# Substitutions in a minibinder against lysozyme

The target is lysozyme from Pseudomonadota.

Target sequence: MYQMLSERGFSLIKQFEGLRLSSYRDSAGVWTIGYGHTADARAGQTISELTALTLLQADVMECEERLRAIVEVPLTQGQFDALVSFLFNVGPGKPGVKSGLQYLKSGSPSTLLALLNAGRYQEAAAQFPLWVYAGSQRLPGLVRRRTEEQRLFLSVTQHVA

Starting binder sequence: MFEDFTPEERRTARRMRRLYRRARREHPGLTPAEFFLAAAQRAEERGVDPEFYLRMQRAVAAE

Folding the sequences together gives this model.
């Protein structure tokens, strides 16, 4: 049986992404709609709340599948939820282009992922607060999000889904 | 995962799963997301609870 994002995990992502039923440009100029959905988003687009939730589910499912493929150690539900939220926001990364959870620009795994896969959970958790930049700018919104994701990752025992 | 379904919700989720499986037989590449995107406008018109709509999709995707 494979892990899926819990209700708490969905609530966390909804909290930080927010709901926009009309498309807008995010801080990086990327067209965005719904709960942080960027694929296929375009100017002048309007969607229903049910459509926004469907796009959220599809984007979450993509993150879940990637985590199952790249994480090599057991996760509590809280750890899984935190990593989905992190991956949803930060992305997997792309060698030569941008850093994320799976790949740094260098092509190496992120330090967070490497520590996690070595079974060093507390040290992996300490990596969340480092992911607070957009370009050279430290964003208070990202600081808050990483803090909550770290707290969730470190939370007390959770039932395995 | 969504073990909190009421009996009515479970019946609805099972019906939607059957409809999805039928649609997939006609369109083998159809994803749950595509199916529920196509259904979203009608569900909105019928006042389907948003949280139930999400939970239903999660149940179908878990198959």

All structures and binding changes described here are computed predictions, not measurements.

## The edge near the target's N-terminus

The first mutant carries Arg55Glu in binder helix 3, where the arginine grazes target Glu7. Predicted affinity stays level with the baseline, the best design so far and here the starting sequence. Glu55 lies near the like charge of target Glu7 at no evident cost, suggesting that this edge contributes little.

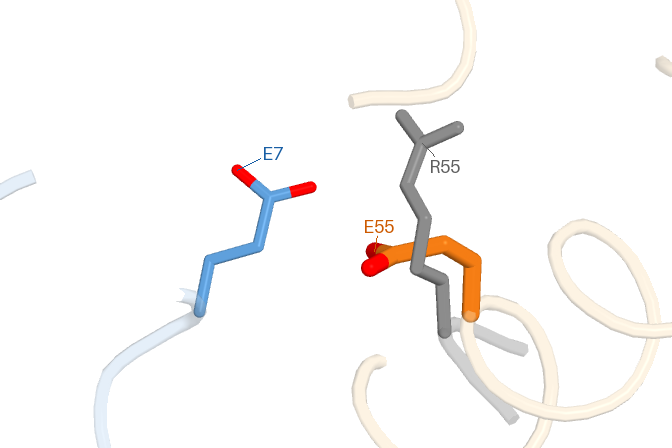
Arg55Glu beside target Glu7, with the old side chain in gray, the new one in orange and the target in blue. The close-ups each come from a single predicted structure, whose polar contacts are dashed; some don't hold up in repeat predictions, and the text doesn't count them.

Met1Leu changes the binder's first residue, which rests against target Met4, Leu5 and Ser6. The modelled association is on par with the baseline. Leucine keeps no consistent contact, so the methionine's packing appears dispensable.

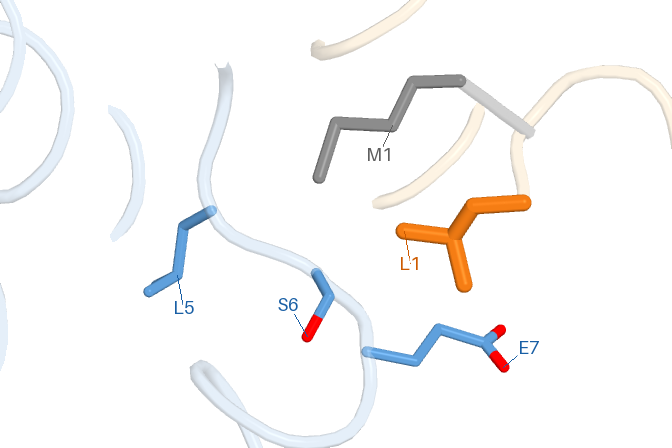
Met1Leu with target Leu5, Ser6 and Glu7, the old binder superimposed on the new pose.

Arg55His again replaces the arginine that brushes target Glu7. Its predicted effect on binding is null. Histidine lies against that glutamate and hydrogen-bonds to it, but this position seems indifferent to both added contact and charge. The starting sequence remains the baseline.

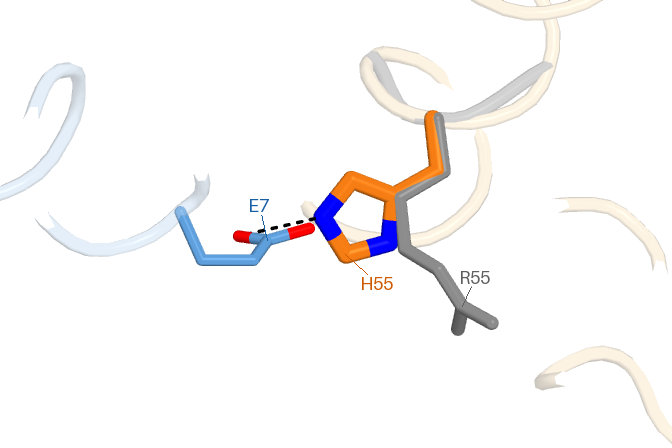
Arg55His beside target Glu7.

## Binder helix 2 along the target helix

Ala43Gly removes a helix 2 methyl group that only skims target Leu50. Predicted affinity falls, and the mutant cannot be placed reliably on the target. With so little contact at stake, glycine's tendency to destabilize helices is a plausible cause.

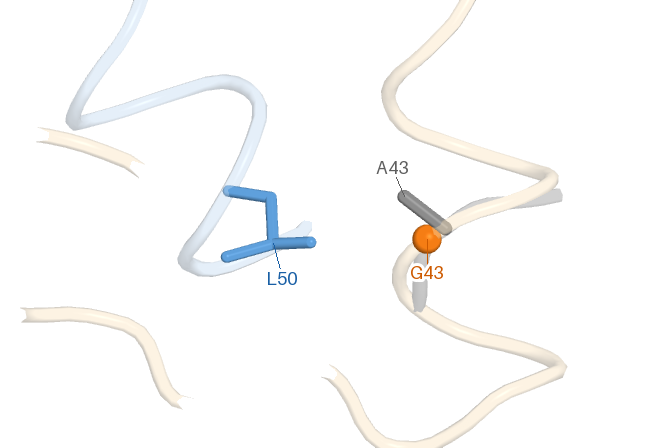
Ala43Gly near target Leu50.

Ala33Thr, earlier in the same helix, replaces an alanine in marginal contact with target Thr54 and Ala58. The computed association is favored over the baseline. Threonine sits against target Ala58, its extra bulk probably closing a small gap. This mutant becomes the baseline.

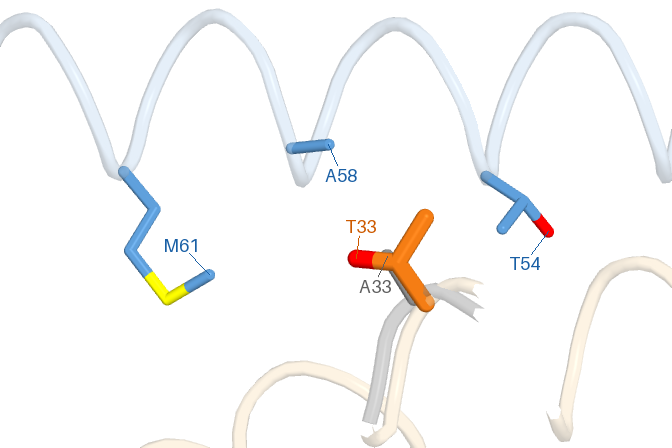
Ala33Thr with target Thr54, Ala58 and Met61.

## The surfaces around target Leu50 and Phe10

Leu37His/Tyr53Leu/Arg58Tyr spans helices 2 and 3. Binder Leu37 contacts target Thr54 and Leu55, and Tyr53 contacts target Leu50. Binder Arg58 lies on target Phe10 and hydrogen-bonds to the backbone of target Leu5. The predicted effect is strongly unfavorable, with no dependable binding mode. Lost nonpolar packing or the lost hydrogen bond could be responsible, but this mutant does not separate them.

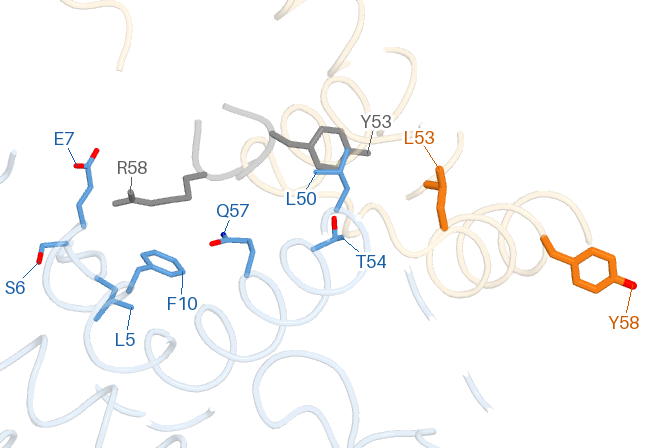
Arg58Tyr and Tyr53Leu overlaid on the earlier pose, with target Leu5, Phe10, Leu50 and Thr54.

In Glu44Met/Pro50Asn/Leu54Ser, the original glutamate touches target Ser48 and Leu50, the proline target Glu49 and Leu50, and the leucine target Phe10. Predicted affinity falls sharply, and the binder's placement becomes uncertain. Two nonpolar contact residues turn polar, which may suit these hydrophobic surfaces poorly, although no single substitution can be blamed.

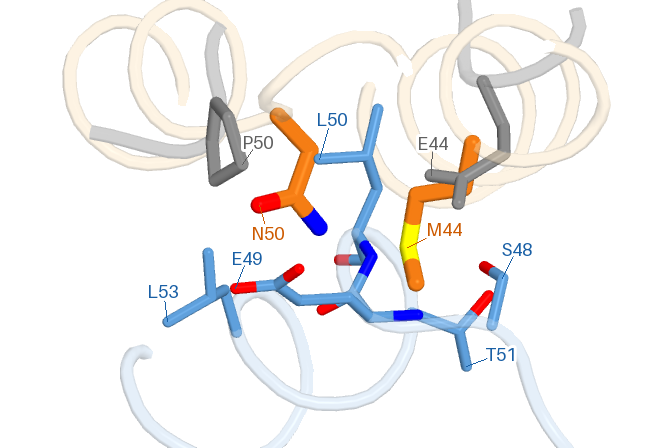
Glu44Met and Pro50Asn overlaid on the earlier pose, with target Ser48, Glu49, Leu50, Thr51 and Leu53.

Ala40Trp enlarges a helix 2 residue nestled against target Leu50 and Thr51. The modelled association is strongly disfavored relative to the baseline. Tryptophan meets target Ser48 instead, while binder Glu44 loses its contacts with target Ser48 and Leu50. The indole is probably too large for the space and displaces its neighbor.

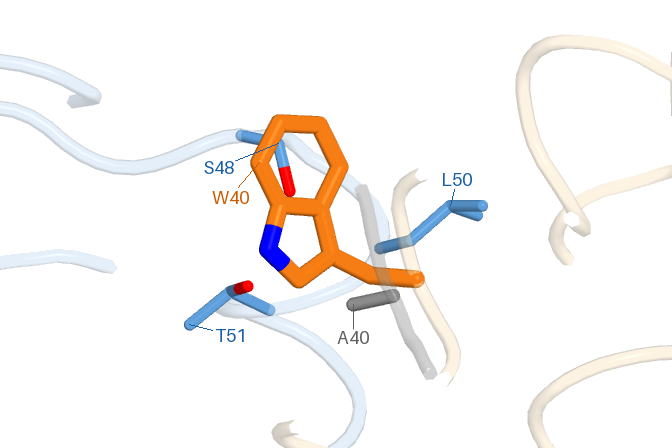
Ala40Trp with target Ser48, Leu50 and Thr51.

Asp4Lys/Glu44Asp/Arg58Pro reverses a loop charge near target Glu7, shortens the glutamate on target Ser48 and Leu50, and replaces the arginine on target Leu5 and Phe10. The computed effect on binding is highly unfavorable, and no well-defined complex emerges. Proline may disrupt helix 3 as well as remove the arginine's contacts, masking any relief of charge repulsion, though the contributions are unresolved.

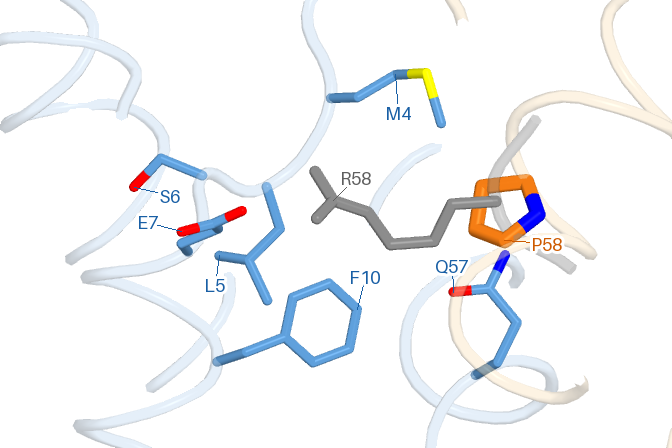
Arg58Pro overlaid on the earlier pose, with target Met4, Leu5, Phe10 and Gln57.

Ala40Leu places a branched aliphatic side chain where alanine meets target Leu50 and Thr51. Predicted affinity falls. Leucine keeps both contacts and binder Leu54 gains target Leu53, but binder Leu37 loses target Leu55 and binder Glu44 loses target Ser48. Binder Glu51 also approaches the like-charged target Glu49. In this pose, added bulk seems to unsettle neighboring contacts, less severely with leucine than with tryptophan.

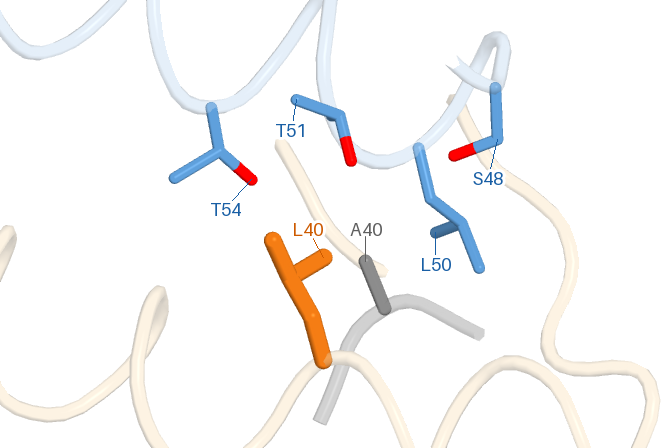
Ala40Leu with target Ser48, Leu50, Thr51 and Thr54.

Arg58Ile changes only the arginine that covers target Phe10 and bonds to the target's Leu5 backbone. Association is predicted to be strongly disfavored, and the binder finds no reliable position. Isoleucine has neither arginine's reach nor its hydrogen-bonding guanidinium group, and the site may depend on that combination. Losing this arginine could also account for the two triple mutants that replace it.

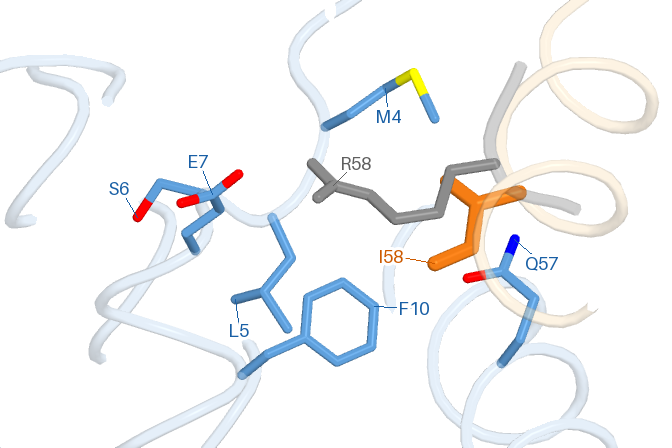
Arg58Ile overlaid on the earlier pose, with target Met4, Leu5, Phe10 and Gln57.

## Binder helix 1 and the flanks of the interface

Thr12Ala alters a helix 1 residue with no persistent target contact. Its predicted effect on binding is favorable. Alanine makes no stable contact either, so the interface does not explain the gain, although greater helix propensity might. The baseline now carries Thr12Ala/Ala33Thr.

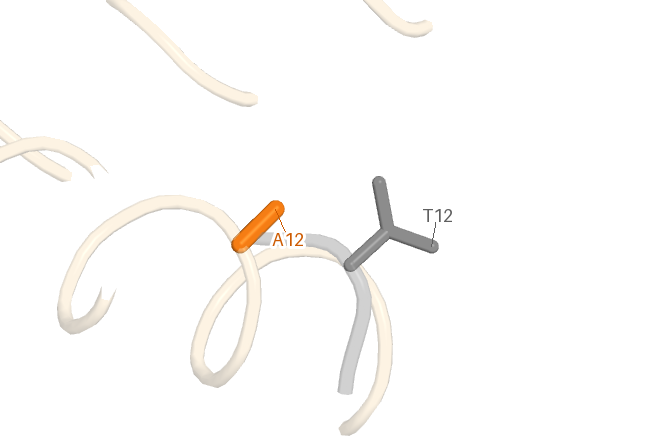
Thr12Ala, with no target residue near enough to be drawn.

Phe2Ser/Gln57Ser/Ala62Asn replaces a loop phenylalanine without a regular partner, a glutamine that touches and hydrogen-bonds to target Thr54, and an alanine resting on target Met4. Predicted affinity falls steeply, leaving no trustworthy pose. The two helix 3 substitutions are the likelier causes because they alter existing contacts, but neither is tested alone.

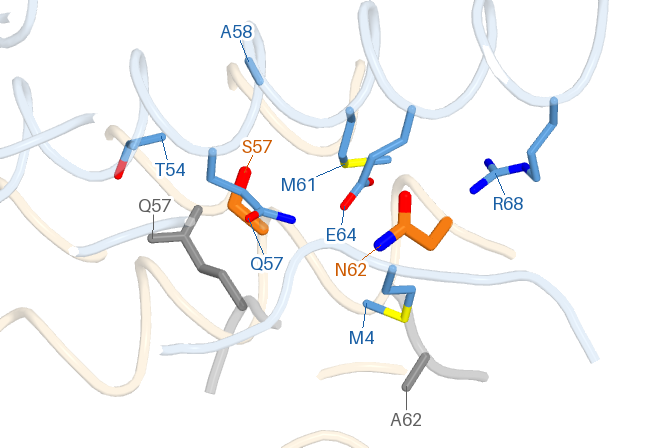
Ala62Asn and Gln57Ser overlaid on the earlier pose, with target Met4, Thr54, Gln57 and Met61.

Ala43Ile enlarges the alanine at the fringe of target Leu50. The modelled association is disfavored relative to the baseline. Yet isoleucine engages that leucine, binder Phe2 reaches target Glu7, and binder Tyr53 gains packing with target Leu53 and a hydrogen bond to target Thr54. These added contacts do not explain the decline. Both isoleucine and glycine favor helices less than alanine does, which may matter more here.

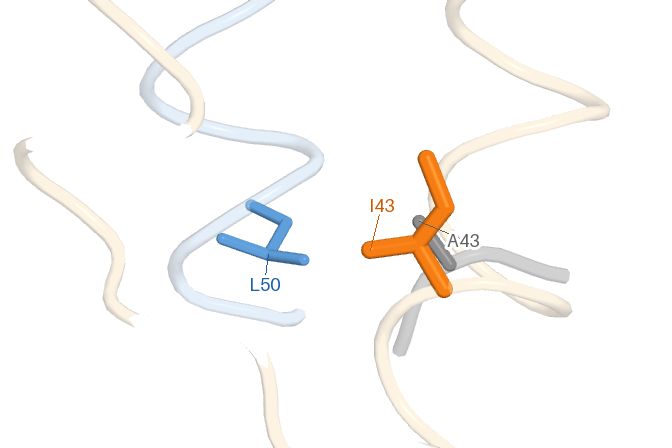
Ala43Ile beside target Leu50.

## The target helix from Leu50 onward

Phe2Asn/Ala40Leu/Pro50His replaces the unengaged loop phenylalanine, the alanine on target Leu50, and the proline on target Glu49 and Leu50. The computed effect on binding is favorable, and all three substitutions enter the baseline. Asn2 grazes target Met1, Leu40 contacts target Leu50 and Thr54, and His50 lies on target Leu50.

The binder also shifts, bringing its Tyr20, Pro32 and Thr33 onto target Met61, Glu62 and His37, respectively. In exchange, binder Leu37 leaves target Thr54, binder Tyr53 leaves target Leu50, and binder Glu51 loses its salt bridge to target Lys14. The new orientation may accommodate Leu40, which is unfavorable alone in an earlier baseline.

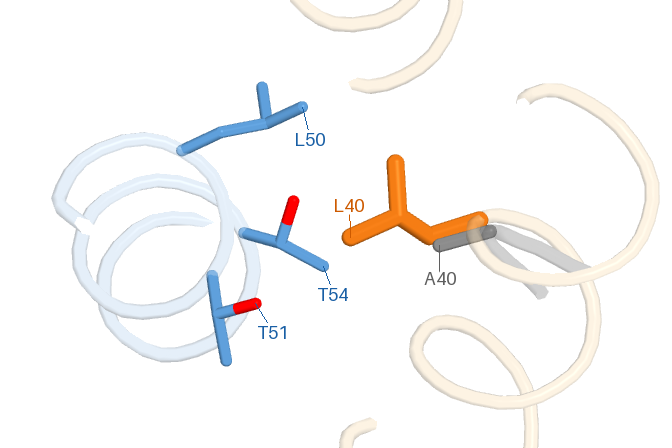
Ala40Leu with target Leu50, Thr51 and Thr54, the old binder superimposed on the new pose.

His50Pro restores proline in place of the histidine on target Leu50, retaining binder Asn2 and Leu40. Predicted affinity falls far below the baseline. Proline contacts target Glu49 and Leu50, and the binder moves again. Its Leu40 gains target Thr51 and its Glu44 hydrogen-bonds to target Ser48 and Thr51, but the newly acquired contacts with target Met61, Glu62 and His37 disappear. His50 therefore matters in this background, probably by supporting the shifted orientation. Whether it would help alone is untested.

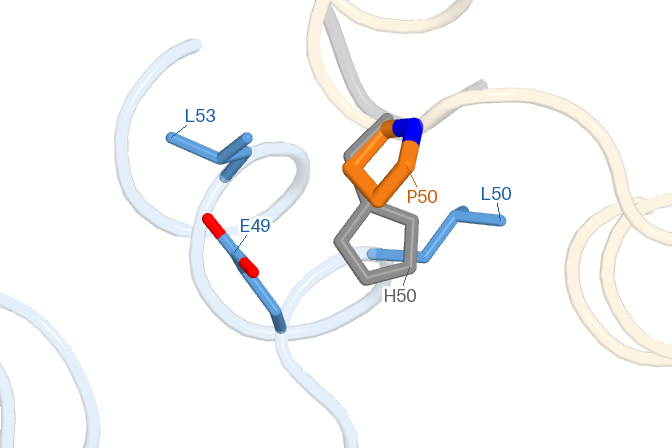
His50Pro with target Glu49, Leu50 and Leu53, the old binder superimposed on the new pose.

## The interface as a whole

The best design carries Phe2Asn/Thr12Ala/Ala33Thr/Ala40Leu/Pro50His. Its interface is modelled with confidence, and its predicted binding is far better than that of the starting design.

Final binder sequence: MNEDFTPEERRAARRMRRLYRRARREHPGLTPTEFFLAALQRAEERGVDHEFYLRMQRAVAAE

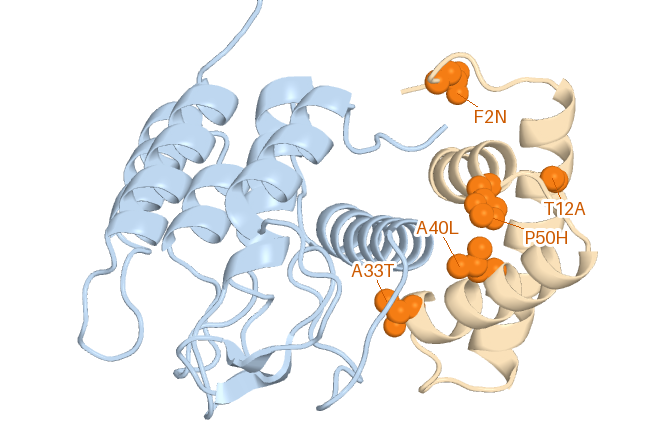
The final complex, with the target in pale blue, the binder in pale orange and side chains that differ from the start as orange spheres.

The predictions favor largely nonpolar coverage of the target helix from Leu50 to Met61. Binder Leu40, His50 and Leu54 gather around target Leu50, binder Leu37 meets target Leu55, and the binder's aromatic Tyr20 and Phe36 cover target Met61. Binder Gln57 adds hydrogen bonds to target Gln57 and the Thr54 backbone, while binder Arg24 forms a salt bridge with target Glu65. Many of these roles are inferred from the modelled structure alone.

Single substitutions support arginine at binder position 58, finally lying across target Met4 and Phe10, threonine at 33, helix-friendly alanine at 12 and 43, and histidine at 50 when Asn2 and Leu40 are present. Binder positions 1 and 55 tolerate the changes tried. The predictions disfavor replacing Arg58, enlarging position 40 while proline occupies 50, and exchanging several packing residues for polar ones at once. They also show that extra contacts need not improve a design, and that a side chain's suitability can depend on its neighbors and the pose they adopt together.